Designing an antibody against phosphocarrier protein HPr

This site on HPr from Bacillota mixes hydrophobic helical surface with charged side chains and a loop tyrosine. A binder must cover the greasy parts without stranding polar groups away from water.

Target: MKEVVYMIVNRLGIHARPAAEIAKIASKYDCDVNLLGNNKQANAKSLLMIMALGIKNGQEVTIAVNGPDEDKAIEALDVLISNNFYED

Starting antibody Fv: VH: QVQLVQSGAEVKKPGASVKVSCKGSGYDSDLAQIHWVRQAPGQRLEWIGEIFPILDKKRYNQKFKGRVTLTVDISASTAYMELSSLRSEDTAVYYCARFRARLRALDIWGQGTLVTVSS VL: DVVMTQSPLSLPVTPGEPASISCRSSQSVYYNNGTTVLNWYLQKPGQSPQLLIYGASNRFSGVPDRFSGSGSGTDFTLKISRVEAEDVGVYYCMQSNLNPRTFGQGTKVEIK

Predicted complex (target, then binder):
């Protein structure tokens, strides 16, 4: 079980493309991946559930991973998020 | 434990291309992002670009855009940097290095590959 | 480009004495959540760079505690409390927040 908190700083927040990229990465690994934000929880393998969180620029999100591949999952998601979803 | 092993030195003529390889070993899970950095003789380190293979995301130093191509063969755990239209000022040692997002730093570096461009 | 400026560029040191290296960035190197993305590397003679300090002040695994980093905003310092012979080499600061990622000029530390 690992949790990491991120400040979301790309201008559009977690819109469709970042949500799809999170889901793509999360689906590669044998672990539960959840996003927590706006007092809600989303299965990070579901694009639609991620988008339903409504995470915007300036808000925090917590990523929680649990399972055999939790270390791999969190490292890959860390790269995506720490690079602001490759959006300027 | 984790190592990045680069291909050997190259001697090239102006106008040619070079492709440097960077093979990860001892580690099957963490080639999440690879950076390339060069060092010309007597000069500072210069960042070339980065690649995130899982999503095929690439960033290049604008200085090299158009001449550099970064790729990864995930099944071989090998990253490649190709630099085209070589000039004498491209003579340098070229390094690959692993980025660790939690550190926001390059924690493992390859041994370097000397590329000499001379007529 | 973010310009990283190191001082001094050459630092001869008597073994056992302290050393201090300054790094100044032309603009802030904060990652957007307030995390500082300023790293220090040592390149020993004939070797690849190796990570010493990340996040301005955190020692990388295996780095001796005689190395310490400090600073914020645009001004950063690497200190070696007591220089040893194996500390000889060129020290680089690096910002890894803004594209392109940029390094300082390097500070050559050598035994006099």
């Amino acid at each position: 079980m690992k949790e990491v908190v991120y400040m979301i700083v790309n201008r559009l927040g977690i819109h469709a493309r970042p949500a799809a990229e999170i889901a793509k990465i999360a689906s590669k690994y044998d672990c539960d991946v959840n996003l927590l934000g706006n007092n809600k929880q989303a299965n990070a393998k579901s694009l639609l559930m991620i988008m339903a969180l409504g995470i915007k620029n300036g808000q925090e999100v917590t990523i929680a991973v649990n399972g055999p591949d939790e270390d791999k999952a969190i490292e890959a998601l860390d790269v995506l998020i720490s690079n602001n979803f490759y959006e300027d | 434990q984790v190592q990045l092993v680069q291909s050997g030195a190259e001697v090239k003529k102006p106008g040619a291309s070079v492709k440097v390889s960077c093979k990860g070993s001892g580690y099957d899970s963490d080639l999440a992002q690879i950076h390339w950095v060069r060092q010309a003789p007597g000069q500072r380190l210069e960042w070339i670009g980065e690649i995130f293979p899982i999503l095929d995301k690439k960033r290049y130093n604008q200085k090299f855009k158009g001449r550099v191509t970064l790729t990864v063969d995930i099944s071989a755990s090998t990253a490649y940097m190709e630099l085209s239209s070589l000039r004498s000022e491209d003579t340098a040692v070229y390094y690959c290095a692993r980025f660790r997002a939690r550190l926001r730093a390059l924690d493992i570096w390859g041994q370097g590959t000397l590329v000499t461009v001379s007529s | 480009d973010v310009v990283m400026t190191q001082s001094p560029l050459s630092l001869p040191v008597t073994p056992g004495e302290p050393a201090s290296i300054s790094c100044r960035s032309s603009q802030s190197v904060y990652y957007n959540n307030g995390t500082t993305v300023l790293n220090w590397y040592l390149q020993k003679p004939g070797q690849s760079p190796q990570l010493l300090i990340y996040g301005a002040s955190n020692r990388f695994s295996g780095v001796p505690d005689r190395f310490s980093g400090s600073g914020s905003g645009t001004d950063f310092t690497l200190k070696i409390s007591r220089v040893e012979a194996e500390d000889v080499g060129v020290y680089y600061c690096m910002q890894s927040n803004l594209n392109p990622r940029t390094f300082g000029q390097g500070t050559k530390v050598e035994i006099k």

Antibody residues are marked heavy or light and numbered sequentially along each chain; unmarked residues belong to HPr. All structures and outcomes here are computed, and none is confirmed by experiment. The baseline is the best design so far.

1. Problem: The replacements are heavy R to L at position 100, light N to Q at 32 and light S to L at 96. Heavy R100 salt-bridges E75, light N32 grazes V9 and N84, and light S96 has no stable contact. Is affinity likely to rise or fall? Solution: It likely rises, and this variant becomes the baseline. Light Q32 rests against M7 and hydrogen-bonds its backbone, light N33 bonds to the V5 backbone, and heavy F99 takes over from heavy A101 against V79. Heavy L100 only grazes E75, and light L96 stays unengaged. The new contacts may outweigh the lost bridge, though no replacement is isolated.

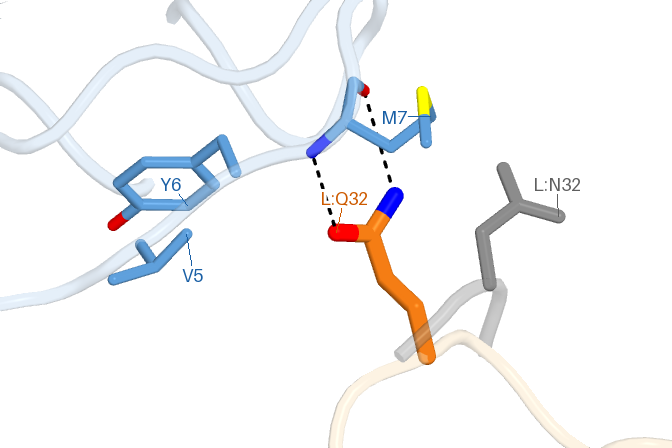
Light N to Q at 32 near V5, Y6 and M7, with the old binder overlaid on the new pose (old side chain gray, new orange, target blue). The close-ups each come from a single predicted structure, whose polar contacts are dashed; only those that persist from model to model count as bonds in the text.

2. Problem: Heavy I54 contacts K24, I25 and K28; heavy L55, E21, K24, I25 and L80; heavy A101, E75 and D78. Are heavy I to E at 54, L to F at 55 and A to K at 101 an upgrade? Solution: No, a large predicted downgrade. No reliable pose emerges, so crowding and buried charge are only guesses.

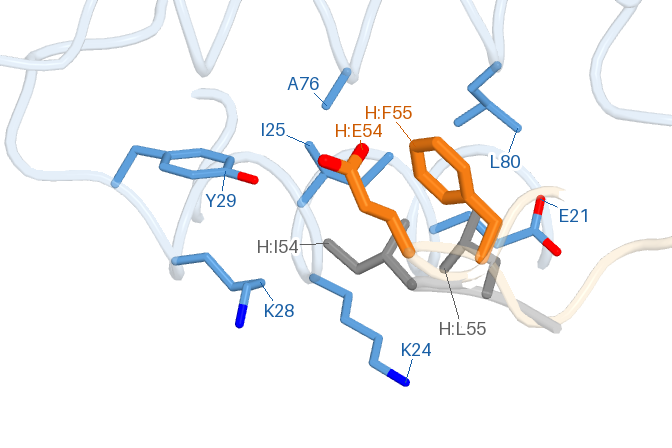
Heavy E54 and F55, overlaid on the earlier pose, near K24, I25 and K28.

3. Problem: Heavy K57 salt-bridges E21 and touches Y86, close to the like-charged R17. The heavy R102 backbone bonds to E75. With heavy K to L at 57 and R to A at 102, is binding better, worse or the same? Solution: About the same, as modelled. Heavy L57 keeps Y86, heavy A102 grazes E75, and heavy I54 gains Y29. Relieved repulsion may offset the lost bridge. The baseline stays.

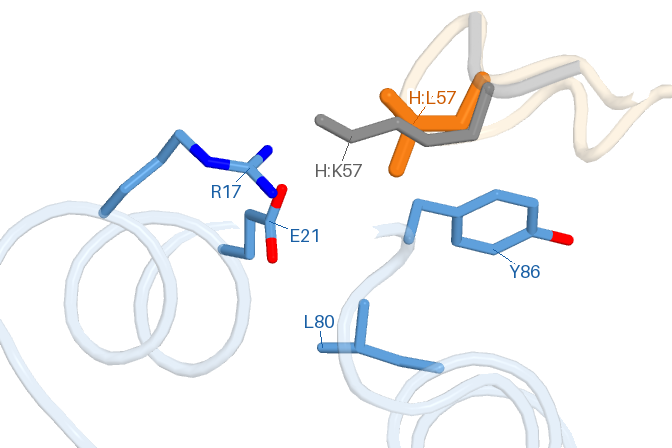
Heavy K to L at 57, near R17, E21 and Y86.

4. Problem: Heavy Q33 touches V79 and bonds to Y86, heavy R59 bonds twice to N83, and heavy R102 bonds to E75. Would heavy Q to Y at 33, R to I at 59 and R to K at 102 mature affinity? Solution: No, predicted affinity stays about flat, and none is kept. Those hydrogen bonds go, but heavy Y33 covers E75, A76 and V79, heavy I59 still touches Y86, and heavy E50 bonds to Y86, perhaps compensating.

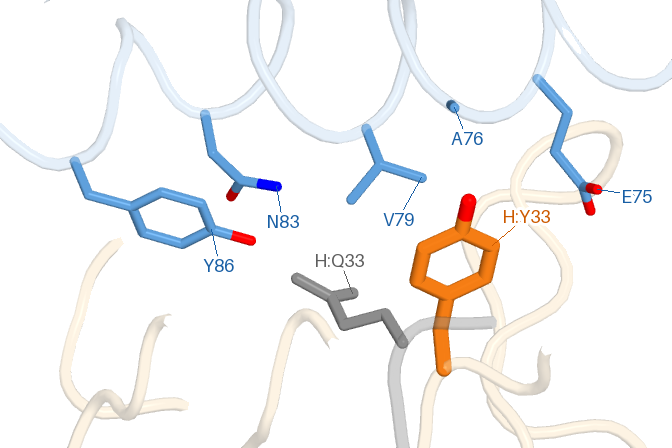
Heavy Q to Y at 33, near E75, A76 and V79.

5. Problem: Heavy L31 touches Y29 and K72; heavy F52, I25, A76, V79, L80 and Y86; heavy K57, E21 and Y86. Would heavy L to I at 31, F to L at 52 and K to L at 57 be a step backward? Solution: No, the prediction is more like standing still, and the baseline stays. Heavy L52 keeps only V79 and Y86, and heavy L57 keeps Y86. Heavy I31 adds K28 and A76, possibly balancing the losses.

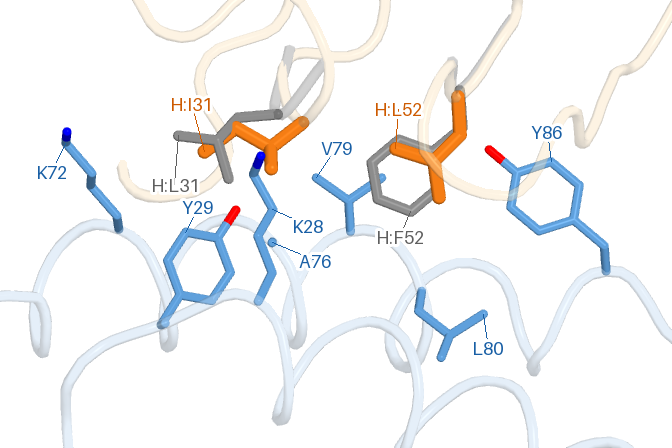
Heavy I31 and L52 near K28, A76, V79 and Y86.

6. Problem: Heavy K57 pairs with E21, and light R101 hydrogen-bonds N83. Do heavy K to V at 57 and light R to E at 101 weaken binding? Solution: Yes, predicted binding falls sharply, leaving no trustworthy pose. Losing the lysine is tolerated in earlier variants, so suspicion falls on the charge reversal or valine's shape.

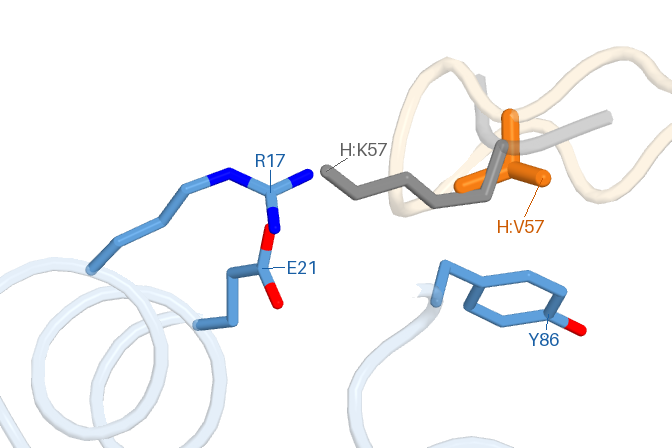
Heavy K to V at 57, near R17, E21 and Y86.

7. Problem: Heavy L55 lies against I25 and L80, while heavy R104 salt-bridges D78 and bonds to S82. Do heavy L to R at 55 and R to T at 104 gain or lose affinity? Solution: A large loss is predicted, with the pose uncertain. Charge on a hydrophobic patch and loss of the D78 pairing are both plausible causes.

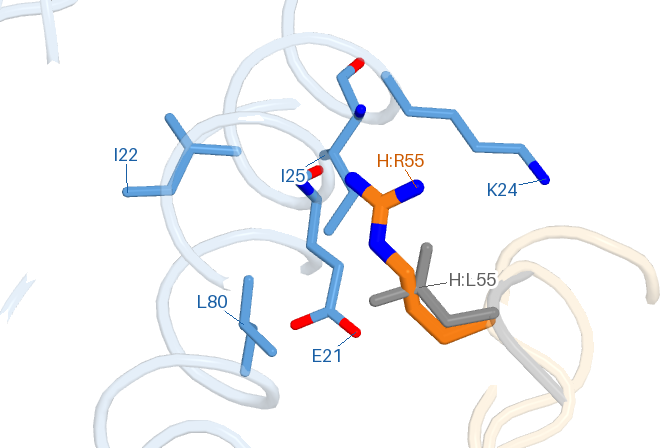
Heavy R55, overlaid on the earlier pose, near K24, I25 and L80.

8. Problem: Heavy D30 salt-bridges K28, and heavy F52 covers the patch around V79. Are heavy D to E at 30 and F to I at 52 an upgrade? Solution: No, a steep computed downgrade. There are no dependable contacts to explain it, but charge and hydrophobic character are conserved, suggesting that shape matters.

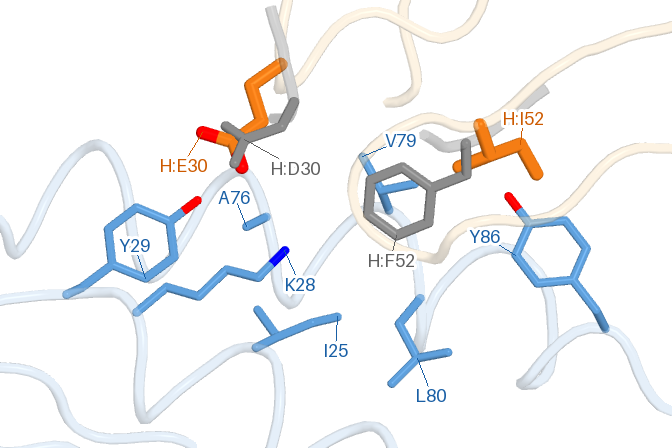
Heavy E30 and I52 near K28, V79 and L80.

9. Problem: Heavy D30 pairs with K28, heavy L55 meets I25 and L80, and heavy K57 pairs with E21. Are heavy D to T at 30, L to R at 55 and K to W at 57 better, worse or the same? Solution: Far worse in prediction, without a settled pose. Heavy R55 again accompanies a collapse, although never alone.

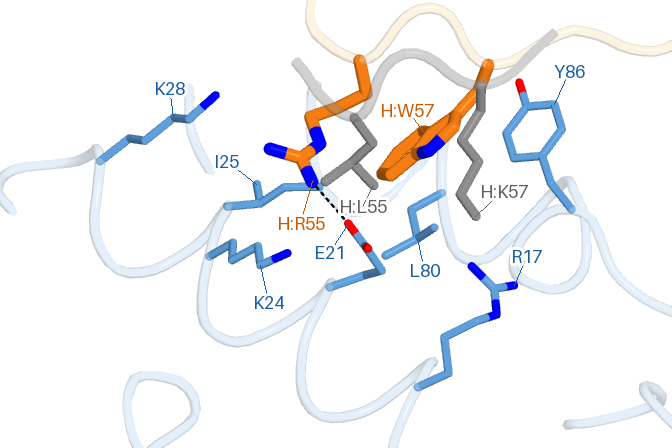
Heavy R55 and W57 near E21, I25 and Y86.

10. Problem: Heavy A32 has no lasting contact, and heavy K57 sits by R17, E21 and Y86. Would heavy A to L at 32 and K to L at 57 mature affinity? Solution: Yes, predicted affinity improves, and both join the baseline. Heavy L32 reaches E75 and A76, heavy L57 keeps Y86, and heavy E50 bonds to Y86, while some neighbouring contacts lapse. Since heavy L57 also appears in neutral variants, the added packing by heavy L32 is the likelier cause, though it is untested alone.

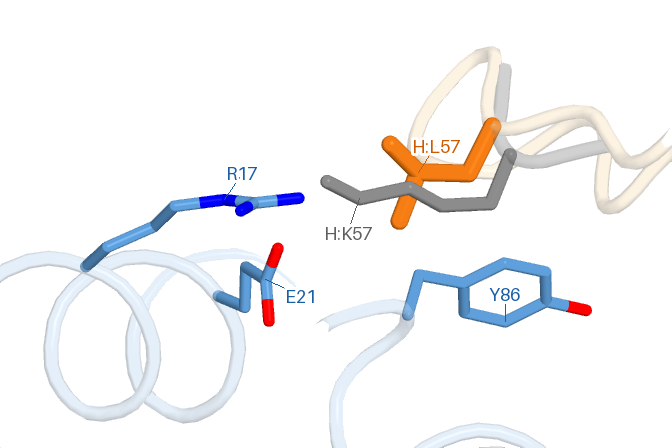
Heavy K to L at 57, beside R17, E21 and Y86.

11. Problem: Heavy L57 touches Y86, heavy K58 grazes it, and heavy R59 bonds to N83. Would heavy L to I at 57, K to E at 58 and R to L at 59 be a step backward? Solution: Yes, modelled binding worsens greatly. Heavy I57 and heavy L59 touch Y86 and heavy E58 is unengaged, while the N83 bonds and the bond from heavy Q33 to Y86 vanish. Variant 4 tolerates similar losses, so these do not fully explain the drop.

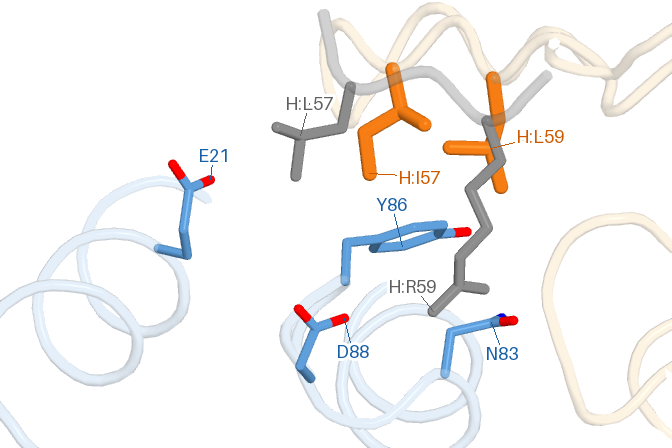
Heavy I57 and L59 near N83, Y86 and D88.

12. Problem: Heavy R102 now lacks a stable contact, and light R101 bonds to N83. Do heavy R to E at 102 and light R to K at 101 weaken binding? Solution: Yes, severely in prediction, and the pose is unresolved. Lysine may not reproduce arginine's bonding, or the glutamate may be repelled by E75 and D78.

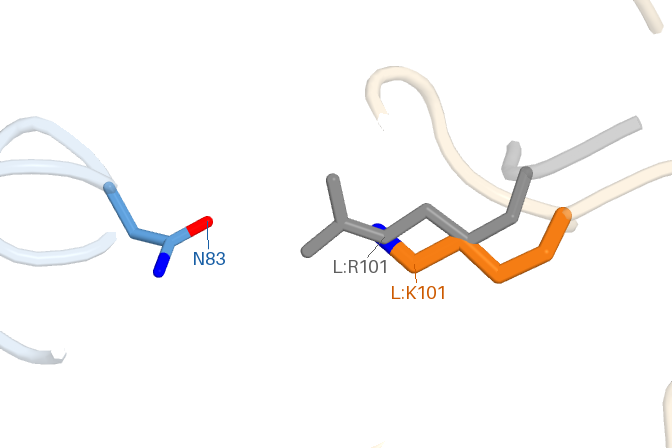
Light R to K at 101, near N83.

13. Problem: Heavy Q33 bonds to Y86, heavy F52 touches I25, V79, L80 and Y86, and heavy R102 is unengaged. Do heavy Q to A at 33, F to L at 52 and R to A at 102 gain or lose affinity? Solution: They are expected to lose it. Heavy A33 only brushes V79, heavy L52 loses I25, and heavy A102 remains unengaged. The latter two replacements occur in neutral variants, so shrinking heavy positions 33 and 52 together may be the trouble.

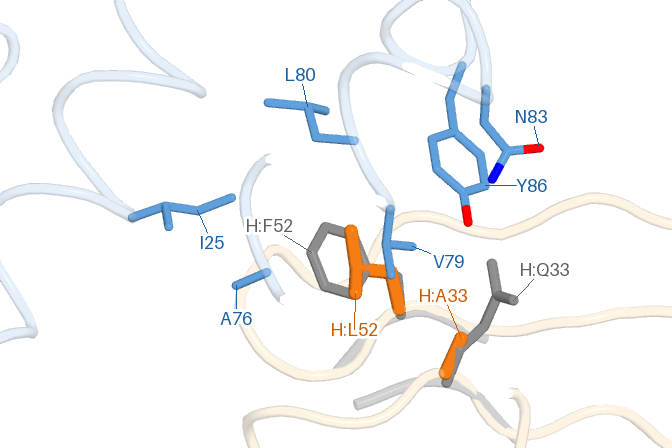
Heavy A33 and L52 near I25, V79 and Y86.

14. Problem: Heavy F52 covers the V79 patch, and heavy R104 engages D78 and S82. Are heavy F to K at 52 and R to L at 104 an upgrade? Solution: No, a major predicted downgrade, with no credible pose. Plausibly both are mismatched, offering charge to hydrophobic surface and hydrocarbon to an acid.

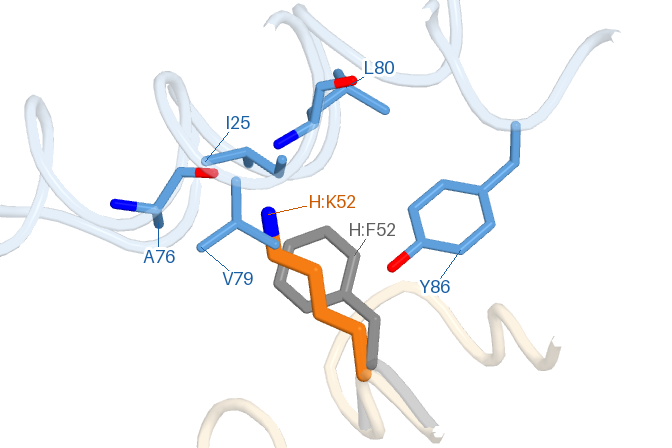
Heavy K52, overlaid on the earlier pose, near I25, V79 and L80.

15. Problem: Heavy Q33 and heavy E50 bond to Y86, and heavy I54 touches K28. Are heavy Q to F at 33, E to V at 50 and I to Y at 54 better, worse or the same? Solution: Much worse, as computed, and the placement is unreliable. Removing both polar partners of Y86 may hurt, as may the added bulk.

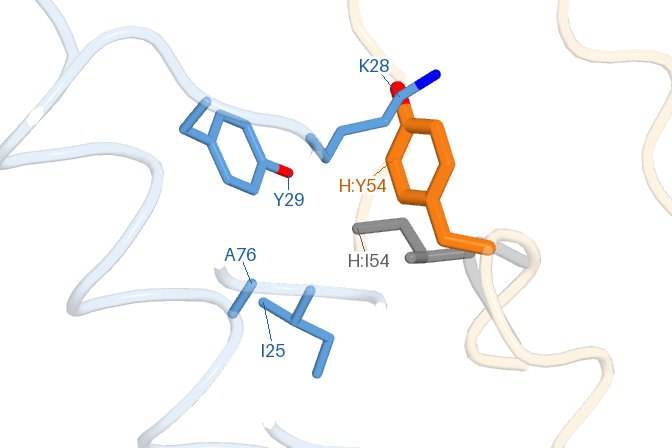
Heavy I to Y at 54, near I25, K28 and Y29.

16. Problem: Heavy L55 touches E21, K24, I25 and L80, and heavy L57 touches Y86. Would heavy L to T at 55 and L to Y at 57 mature affinity? Solution: No, predicted affinity erodes badly. Heavy Y57 gains hydrogen bonds to R17 and E21, but heavy T55 loses K24 and L80, and heavy R59 loosens from N83. The new bonds apparently cannot repay the lost packing.

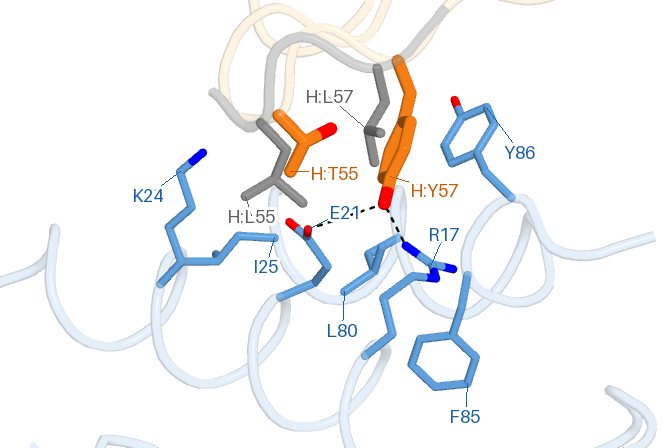
Heavy T55 and Y57 near R17, E21, I25 and L80.

17. Problem: Heavy I54 touches K28, and heavy R104 engages D78 and S82. Would heavy I to Q at 54 and R to Y at 104 be a step backward? Solution: Yes, a long one in prediction. Heavy Q54 keeps K28 and its backbone bonds to K24, but heavy Y104 offers only a hydrogen bond to D78, and light-chain contacts with V5 and M7 thin out. The missing salt bridge is a likely contributor.

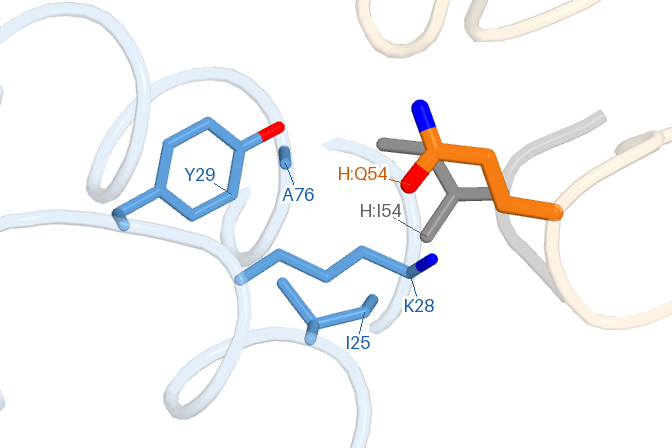
Heavy I to Q at 54, near I25, K28 and Y29.

18. Problem: Heavy Q33 bonds to Y86, and heavy R104 to D78 and S82. Do heavy Q to G at 33 and R to F at 104 weaken binding? Solution: Yes, predicted binding drops steeply, with no convincing pose. Neither new residue can supply those side-chain bonds, which may explain it.

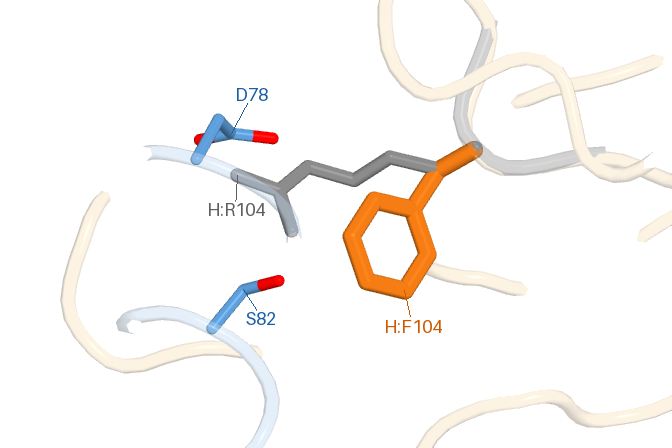
Heavy F104, overlaid on the earlier pose, near D78 and S82.

The best design is variant 10, predicted to bind far better than the start. It carries heavy L32, L57 and L100 with light Q32 and L96.

Final sequence: VH: QVQLVQSGAEVKKPGASVKVSCKGSGYDSDLLQIHWVRQAPGQRLEWIGEIFPILDLKRYNQKFKGRVTLTVDISASTAYMELSSLRSEDTAVYYCARFLARLRALDIWGQGTLVTVSS VL: DVVMTQSPLSLPVTPGEPASISCRSSQSVYYQNGTTVLNWYLQKPGQSPQLLIYGASNRFSGVPDRFSGSGSGTDFTLKISRVEAEDVGVYYCMQLNLNPRTFGQGTKVEIK

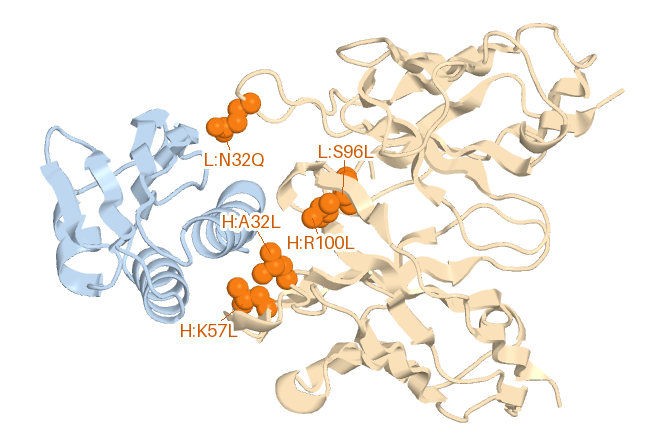
The final complex, with HPr pale blue, the antibody pale orange and side chains that differ from the start as orange spheres.

The predictions favor a hydrophobic centre: heavy F52 and L55 over I25, V79 and L80, heavy L32 against E75 and A76, and heavy L57 against Y86. Around it they favor polar partners: heavy R104 for D78 and S82, heavy R59 and light R101 for N83, heavy Q33 and E50 for Y86, and light Q32 and N33 for the backbone of M7 and V5. Heavy positions 33, 52 and 59 allow some latitude where other contacts appear to compensate. Because replacements always come in groups, individual blame is uncertain, but the predictions disfavor charged or polar residues at heavy 52 and 55, replacing heavy I54, stripping Y86 of its polar partners, and giving up arginine at heavy 104 or light 101.